The binder, a nanobody, covers a patch of helices and loops on the FAD assembly factor SdhE from Robiginitomaculum sp. Aromatic and aliphatic side chains make up much of this surface, with charged groups among them.

Target sequence: MPEIEKAKRIKKLMHRSGYRGFKEVDLILGGFAKAHAAELSETEFSQFETLLEEKDHDIFDWITGAQPTPSEFDTPLFSKLCSFTPDILK

Starting nanobody: DVQLVESGGGLVQAGGSLRLSCAASGFTGSDVLMYWGRQAPGKGREWVSGINYDRSYTAYASSVKGRFTISRDNAKNTLYLQMNNLKPEDTALYYCVKVDRVRVPSTGVPRLRAYWGQGTQVTVSS

In silico complex, binder last:
């Protein structure tokens, strides 16, 4: 992926991750994107983009184990996300 | 095991006030966050307000900002929501959520776990 196109894609991901309206999800997803987006493989990046299409409460339920994660989203990316704790929640 | 018991709901006229309480008991890890959610009949869940353990972080949904105040008493392990100037659109089942940081037993990796109460009904008449 060309560096300019990757930089634009990362900016979009960070915006989609951090401005969703459920504050705890914003902190987790936005914080994860800020910390890790530049190092994600293309597969992981695409998995994250696909996850962001889902509803905030569903994502939170999966992260916290309140509901089983659908197999579609049960990926190495999601495992990294689940072990991430944003600084304000530490 | 973590148990959450909400109280303080009821029927109130528009413009009135209620104070909700959520008594938490049990321990599974470090308490990092508590929040209030609500769900009106036939609608999805709506996040209302959250507060972290040391109270350095508070946040409110735009629909309640300026009218609701979240607080907690860590000595009593109790979460509160002071609701003022209530409106009919505030009618919902209000539930509290406690988010702990725990370690996955098989790996020792830290992870968030959420626990829910059953909720307390708030009904605001016009």
């Amino acid at each position: 992926m060309p560096e300019i196109e990757k930089a634009k894609r990362i900016k979009k991901l960070m915006h989609r991750s951090g401005y969703r309206g459920f504050k705890e999800v914003d902190l987790i997803l936005g914080g994860f994107a800020k910390a890790h987006a530049a190092e994600l493989s293309e597969t992981e990046f695409s998995q994250f983009e696909t996850l962001l299409e889902e509803k905030d409460h569903d994502i939170f339920d999966w992260i916290t184990g309140a509901q089983p994660t659908p197999s579609e989203f049960d990926t190495p990316l999601f495992s990294k996300l689940c072990s991430f704790t944003p600084d304000i929640l530490k | 095991d973590v148990q959450l018991v909400e109280s303080g709901g009821g029927l109130v006229q528009a413009g009135g006030s209620l104070r909700l309480s959520c008594a938490a008991s049990g321990f599974t890890g470090s308490d990092v966050l508590m929040y209030w959610g609500r769900q009106a009949p036939g609608k999805g869940r709506e996040w209302v307000s959250g507060i972290n353990y040391d109270r350095s972080y508070t946040a409110y949904a735009s629909s309640v900002k300026g009218r609701f105040t979240i607080s907690r008493d860590n000595a009593k392990n109790t979460l509160y929501l002071q609701m003022n100037n209530l409106k009919p659109e505030d009618t919902a089942l209000y539930y509290c959520v406690k988010v702990d940081r725990v370690r996955v037993p098989s790996t020792g990796v830290p992870r968030l776990r959420a626990y829910w109460g059953q909720g307390t009904q708030v009904t605001v008449s016009s």

Residues are numbered sequentially along each chain, without an antibody numbering scheme. Every structure and every shift in binding here is computed, and none is measured. Each candidate makes one or more swaps in the template, the best design so far, and is compared with it.

## P110E

The binder's P110, in CDR3, only grazes target C82 and S83. Does P110E improve predicted affinity?

No, predicted affinity is steady, and the template stays. The glutamate just brushes target S83, while binder V109 loses its contact there. A position so lightly engaged can probably accept a charge at little cost.

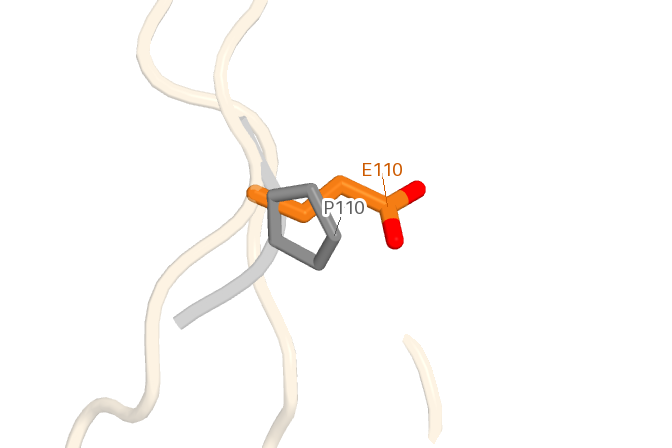
P110E, with the old side chain gray and the new one orange; target residues, blue in these close-ups, are too distant to be drawn here. Only one of the repeated predictions is pictured each time, with dashes for its possible hydrogen bonds; the text counts only contacts that most of the models share.

## L33F/Y35H

In CDR1, the binder's L33 rests against target E24 and L89, and Y35 against target F22 and F60. After L33F/Y35H, does the modelled binder hold on more or less avidly?

Far less avidly, it seems, and the model cannot place it reliably. Polar histidine may suit the target's phenylalanines poorly, but the effects of the two swaps cannot be separated.

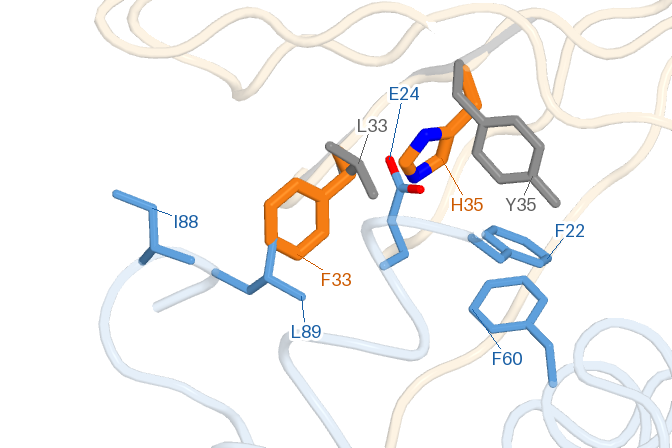
L33F/Y35H laid onto the earlier design's pose, with target F22, E24, F60, I88 and L89.

## R101H/L112H

In CDR3, the binder's R101 skims target T85, L89 and K90, while L112 leans on target I28. Can you order R101H/L112H without expecting to lose binding?

No, binding is predicted to drop, and the pose becomes uncertain. Trading a leucine for a polar ring beside a hydrophobic target residue is a plausible cost, though either swap could be responsible.

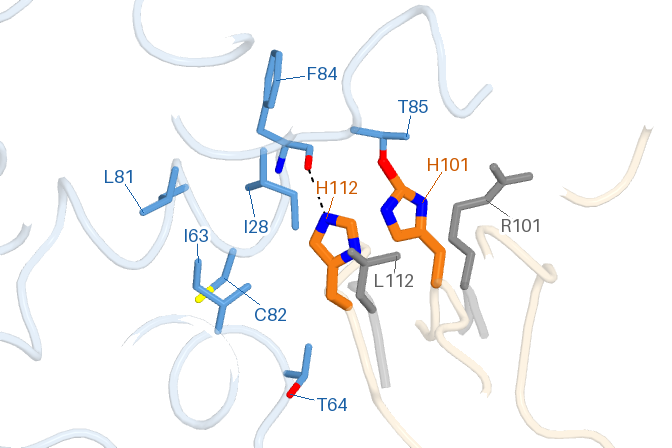
R101H/L112H near target I28, I63, T64, L81, C82, F84 and T85.

## Y35I

The binder's Y35 lies against the rings of target F22 and F60. Does Y35I raise predicted affinity?

Yes, by a large margin, and this candidate becomes the template. Isoleucine still meets both rings. Binder Y57 gains packing and a hydrogen bond with target E24, and binder V97 reaches target F60, although binder V109 and L112 let go of target S83 and I28. A smaller, wholly nonpolar side chain probably lets its neighbours settle more closely.

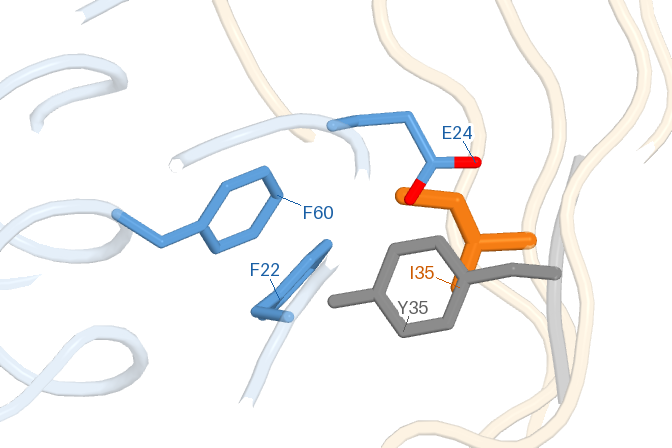
Y35I beside target F22, E24 and F60.

## Y57D

The binder's Y57, in CDR2, hydrogen-bonds to target E24 and lies across L27, I88 and L89. Is modelled binding more or less avid after Y57D?

Much less avid, it appears, with no dependable pose. Aspartate is probably too short and polar to cover that hydrophobic patch, and it would bring a negative charge near the target's E24.

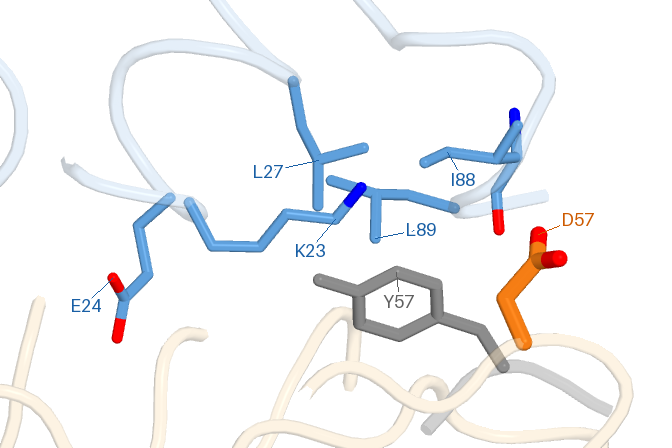
Y57D with target K23, E24, L27, I88 and L89.

## N52I

The binder's N52, also in CDR2, makes only glancing contact with target I88. Can you order N52I and expect binding to hold?

No, the prediction is for weaker binding. Isoleucine merely brushes target I88 and L89. Binder V109 and L112 regain target S83 and I28, but binder Y57 loses its hydrogen bond and packing with target E24. That loss may outweigh the gains.

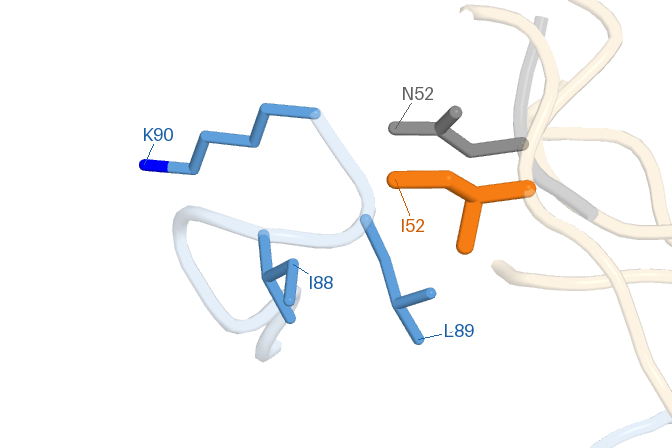
N52I near target I88, L89 and K90.

## V99I/R111K

In CDR3, the binder's V99 touches target F60, while R111 hydrogen-bonds to the backbone of target W62 and I63 and rests on C82. Does V99I/R111K improve computed affinity?

No, computed affinity falls sharply. Isoleucine keeps the contact with target F60, and binder A114 gains a backbone hydrogen bond with target T64, but lysine loses arginine's bonds and hardly reaches target C82. Arginine's broad guanidinium group may bridge backbone carbonyls as lysine cannot, though V99I could also contribute.

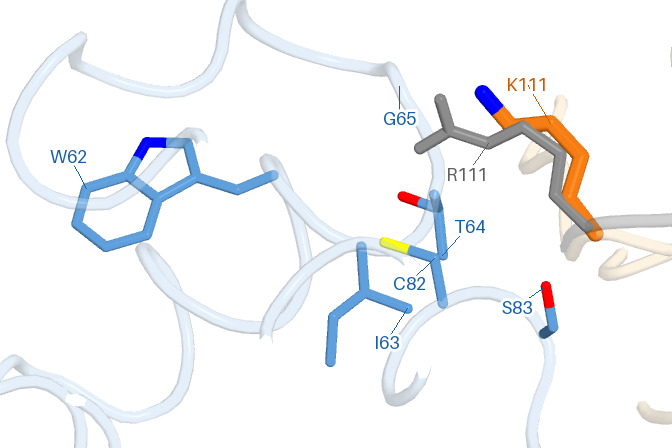
R111K with target W62, I63, T64, G65, C82 and S83.

## L33I/N52F

The binder's L33 now sits against target E24, and N52 is at the fringe of target I88. With L33I/N52F, is the binder predicted to bind more or less avidly?

Far less avidly, and its placement is doubtful. This is another setback involving a hydrophobic residue at binder position 52, but the altered branching at 33 could matter as much.

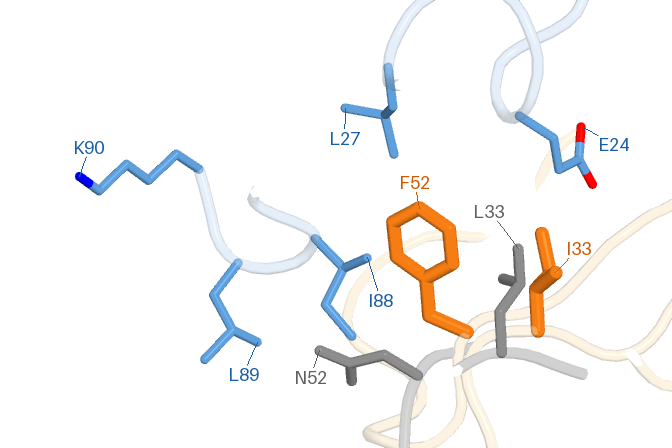
L33I/N52F among target E24, L27, I88, L89 and K90.

## L33F/P110E

The binder's L33 contacts target E24, while P110 lies loosely beside target C82 and S83. Is L33F/P110E safe to order, as far as predicted binding goes?

Yes, binding should improve, and both swaps enter the template. F33 spans target E24, F60 and L89, and E110 makes a backbone hydrogen bond to target S83. Binder N52 reaches target L89 and binder A114 bonds with the backbone of target T64, while binder I35 gives up target F60.

The larger ring plausibly fills room left by Y35I. P110E alone was neutral, but on an earlier template, so the credit may be shared.

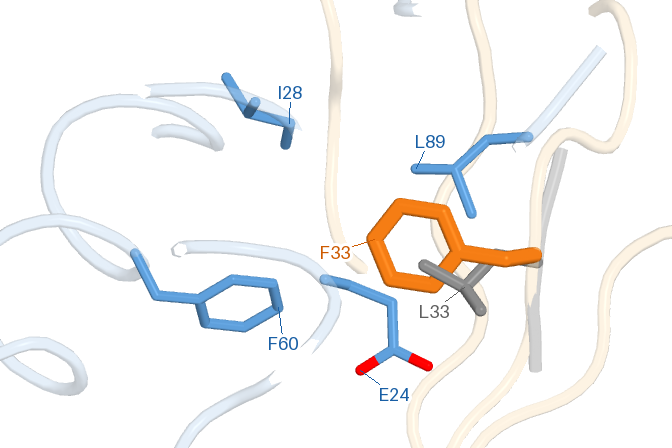
L33F with target E24, I28, F60 and L89.

## G50T/R111L

The binder's G50, in CDR2, is just within reach of target E24, and R111 bonds to the backbone of target W62 and I63. Does G50T/R111L strengthen predicted binding?

No, it weakens greatly, and the model finds no trustworthy pose. Leucine's side chain cannot make arginine's hydrogen bonds, and threonine adds bulk where there may be no room. Either could explain the result.

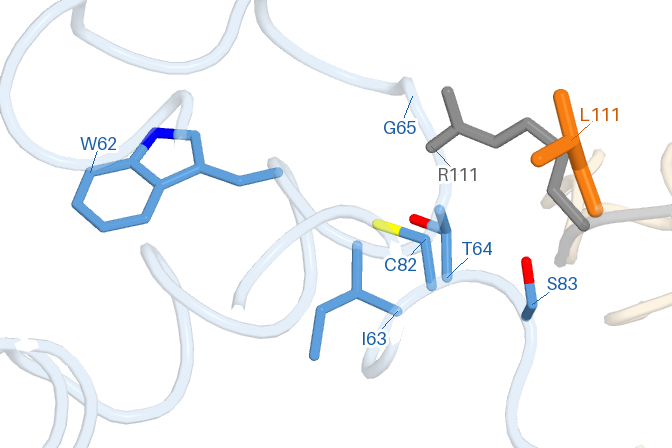
R111L with target W62, I63, T64, G65, C82 and S83.

## G50N/R113T

The binder's G50 has little contact with target E24, and R113, in CDR3, has as little with target T64. Does G50N/R113T make modelled binding more or less avid?

Much less avid, it seems. N50 touches and hydrogen-bonds to target E24, but binder Y57 loses its own hold on that residue, and binder I35 moves from target F22 to F60. T113 remains peripheral. The asparagine may displace a better partner for the target's glutamate, although R113T is not ruled out.

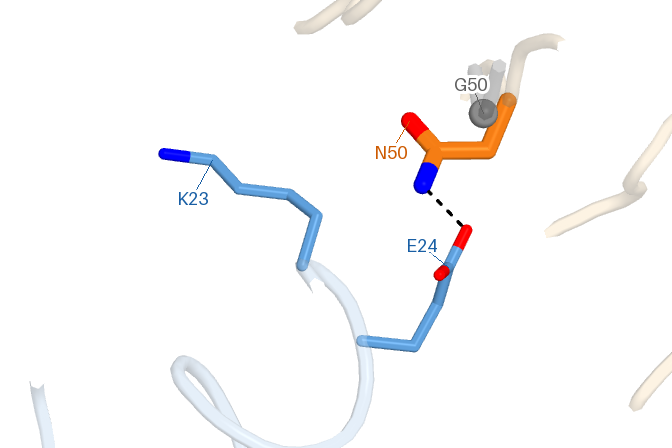
G50N beside target K23 and E24.

## L112S/A114E

In CDR3, the binder's L112 lies against target I63, and A114 against target F60 and T64. Their backbones hydrogen-bond to those of target C82 and T64, respectively. Can you order L112S/A114E with no predicted loss of binding?

No, a steep loss is predicted, and the pose is unreliable. Serine removes hydrophobic surface and glutamate puts a charge beside an aromatic ring, either of which might unseat this stretch of the loop.

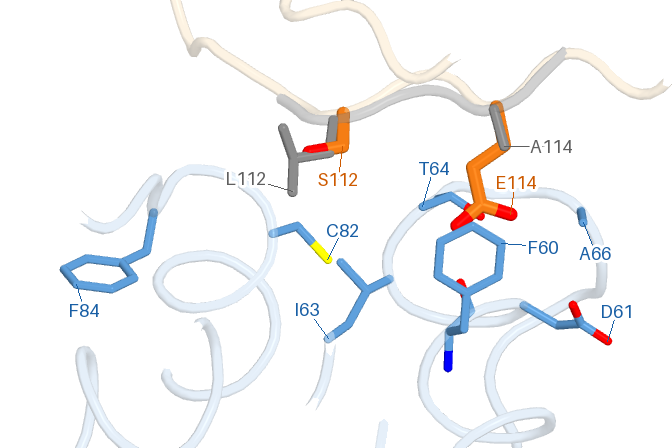
L112S/A114E laid onto the earlier design's pose, with target F60, D61, I63, T64, A66, C82 and F84.

## Y57W

The binder's Y57 covers target K23, E24, L27, I88 and L89, and hydrogen-bonds to E24. Does Y57W improve predicted affinity?

No, predicted affinity drops a long way. Tryptophan covers the same target residues but lacks the hydrogen bond. Aromatic bulk alone is apparently not enough, and the site probably favors tyrosine's shape and hydroxyl together.

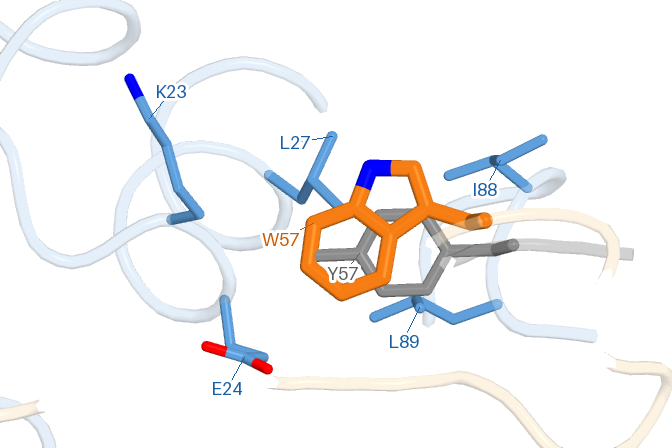
Y57W against target K23, E24, L27, I88 and L89.

## I35S/Y57V

The binder's I35 meets target F22, and Y57 stretches from target K23 and E24 to I88 and L89. After I35S/Y57V, is predicted binding more or less avid?

Far less avid, it appears. Serine trades target F22 for a hydrogen bond to E24, and valine retains only target I88. Binder N52 loses target L89, binder E110 loses its bond to target S83, and binder L112 shifts from target I63 to I28. Shrinking both side chains probably sacrifices more packing than the new bond repays.

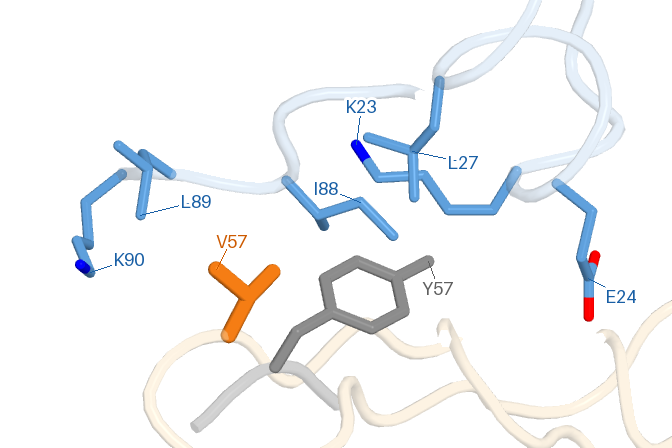
Y57V with target K23, E24, L27, I88, L89 and K90.

## R101T

In this template, the binder's R101 hydrogen-bonds to target T85 and the backbone of target S83. Can you order R101T without worrying about predicted binding?

Yes, binding should hold steady, though with no gain the template stays. Threonine only skims target T85, and binder R111 loses its bond to target W62. These bonds seem dispensable, perhaps because water can stand in for them.

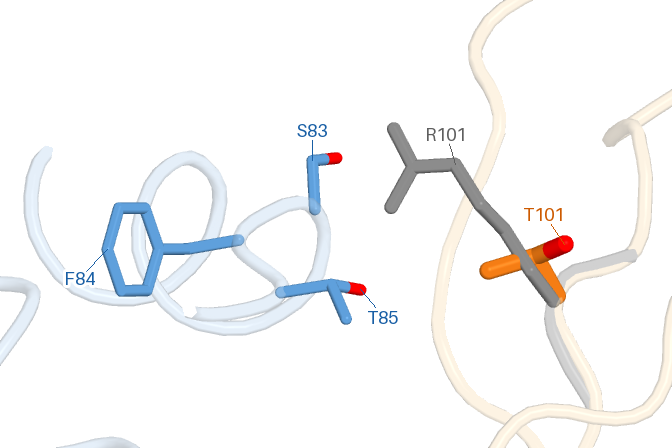
R101T near target S83, F84 and T85.

## G50D/R111Y

The binder's G50 sits at the edge of target E24, while R111 rests on target C82 and bonds to the backbone of W62 and I63. Does G50D/R111Y raise computed affinity?

No, computed affinity is much lower, and the binder's position is uncertain. Aspartate could repel the target's E24, and tyrosine is unlikely to reproduce arginine's bonding. Their separate costs are unknown.

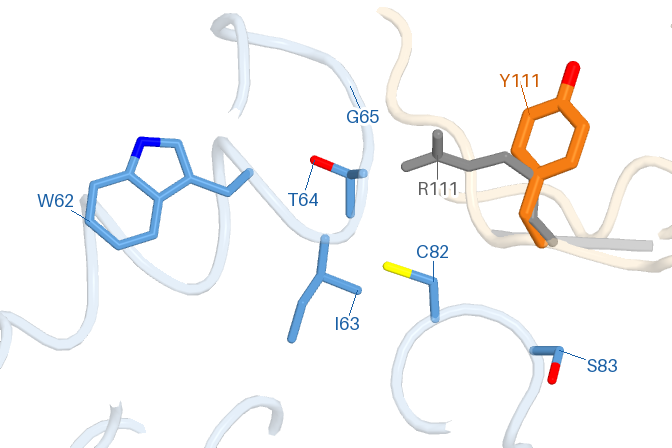
R111Y with target W62, I63, T64, G65, C82 and S83.

## Y57W/A114F

The binder's Y57 bonds to target E24 and covers its hydrophobic neighbours, while A114 nestles against target F60 and T64. Does the modelled binder grip more or less avidly after Y57W/A114F?

Far less avidly, it seems, and no pose is convincing. Y57W was already costly alone. Phenylalanine does not rescue it and may crowd the space that alanine occupies.

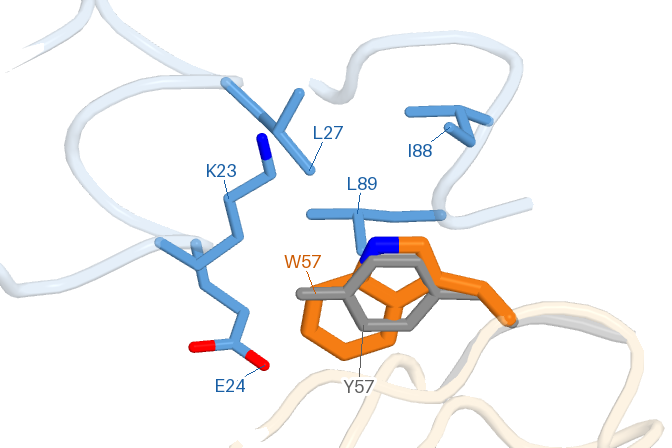
Y57W laid onto the earlier design's pose, with target K23, E24, L27, I88 and L89.

## F33Y/V97L

The binder's F33 touches target E24, F60 and L89, and V97, in CDR3, also meets target F60. Can you order F33Y/V97L and expect to keep binding?

No, a large drop is predicted. Leucine keeps target F60, whereas Y33 leaves it and hydrogen-bonds to target E24. Binder Y57 loses that glutamate and binder I35 loses target F22, though binder R101 and L112 gain packing with target T85 and I28. As with G50N, a new donor may be displacing Y57, but the larger leucine could also disturb the fit.

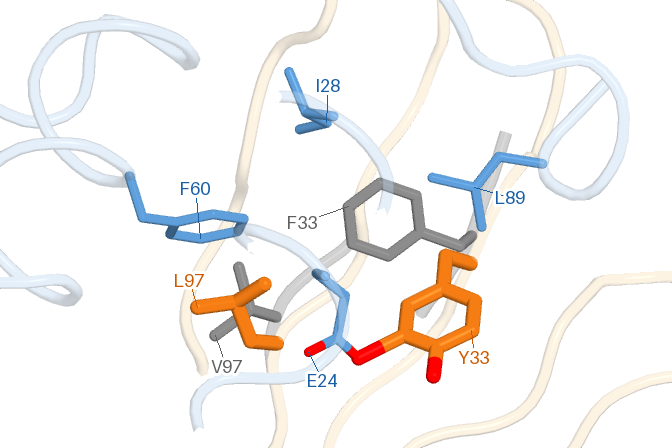
F33Y/V97L with target E24, I28, F60 and L89.

## Y57R/R101H

The binder's Y57 ties target E24 to the patch around L27, and R101 bonds to target S83 and T85. Does Y57R/R101H improve predicted affinity?

No, predicted affinity falls heavily, and the pose shifts. R57 forms a salt bridge with target D87 and keeps L89, while H101 bonds to the backbone of target F84 and touches T85. Binder F33 leaves target E24 and F60 for L27 and P86, and binder V32 moves from target L89 to P86. Losing the tyrosine is the likelier cause, since position 101 tolerated threonine, though histidine is untested alone.

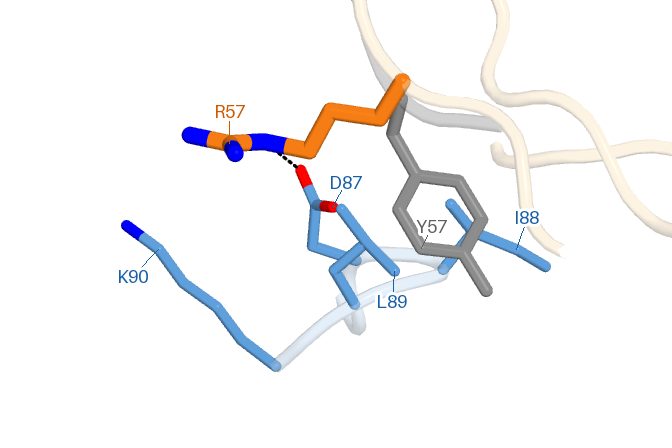
Y57R, with the old binder laid onto the new pose, near target D87, I88, L89 and K90.

## What the target wants

The best design carries L33F/Y35I/P110E. It is predicted to bind far better than the start, with a confidently modelled interface.

Final nanobody: DVQLVESGGGLVQAGGSLRLSCAASGFTGSDVFMIWGRQAPGKGREWVSGINYDRSYTAYASSVKGRFTISRDNAKNTLYLQMNNLKPEDTALYYCVKVDRVRVPSTGVERLRAYWGQGTQVTVSS

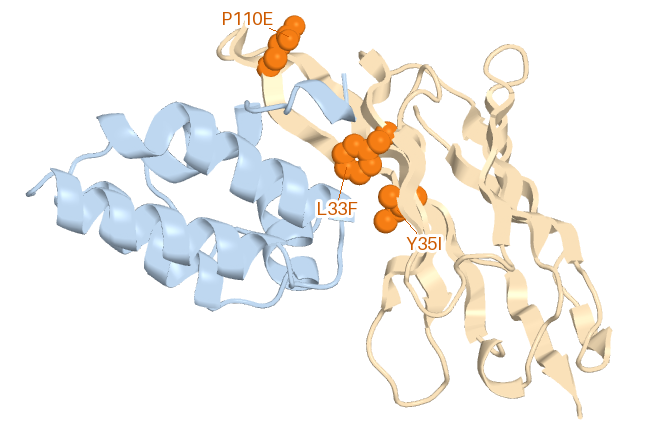
The final complex, with the target pale blue, the binder pale orange and the side chains that differ from the start as orange spheres.

The predictions favor nonpolar cover for the target's F22, F60 and L89, with compact isoleucine at binder position 35 and, alongside it, phenylalanine at 33. They strongly favor tyrosine at binder position 57, covering target L27, I88 and L89 while bonding to E24. Every replacement there fares much worse, as do candidates that add other donors to that glutamate.

In CDR3, the favored arrangement keeps R111 against the backbone of target W62 and I63, with hydrophobic L112 and small A114 beside it. Glycine at binder position 50 also looks worth keeping, although the evidence for all these comes from paired swaps. Framework W47, against target F22, K23 and E24, and R45, in a salt bridge with target D61, contribute contacts but are never varied. Binder positions 101 and 110 appear more forgiving.

The predictions discourage hydrophobic bulk at binder position 52, polar replacements in the nonpolar contacts, and new hydrogen bonds or salt bridges that come at the expense of Y57's hold on the target.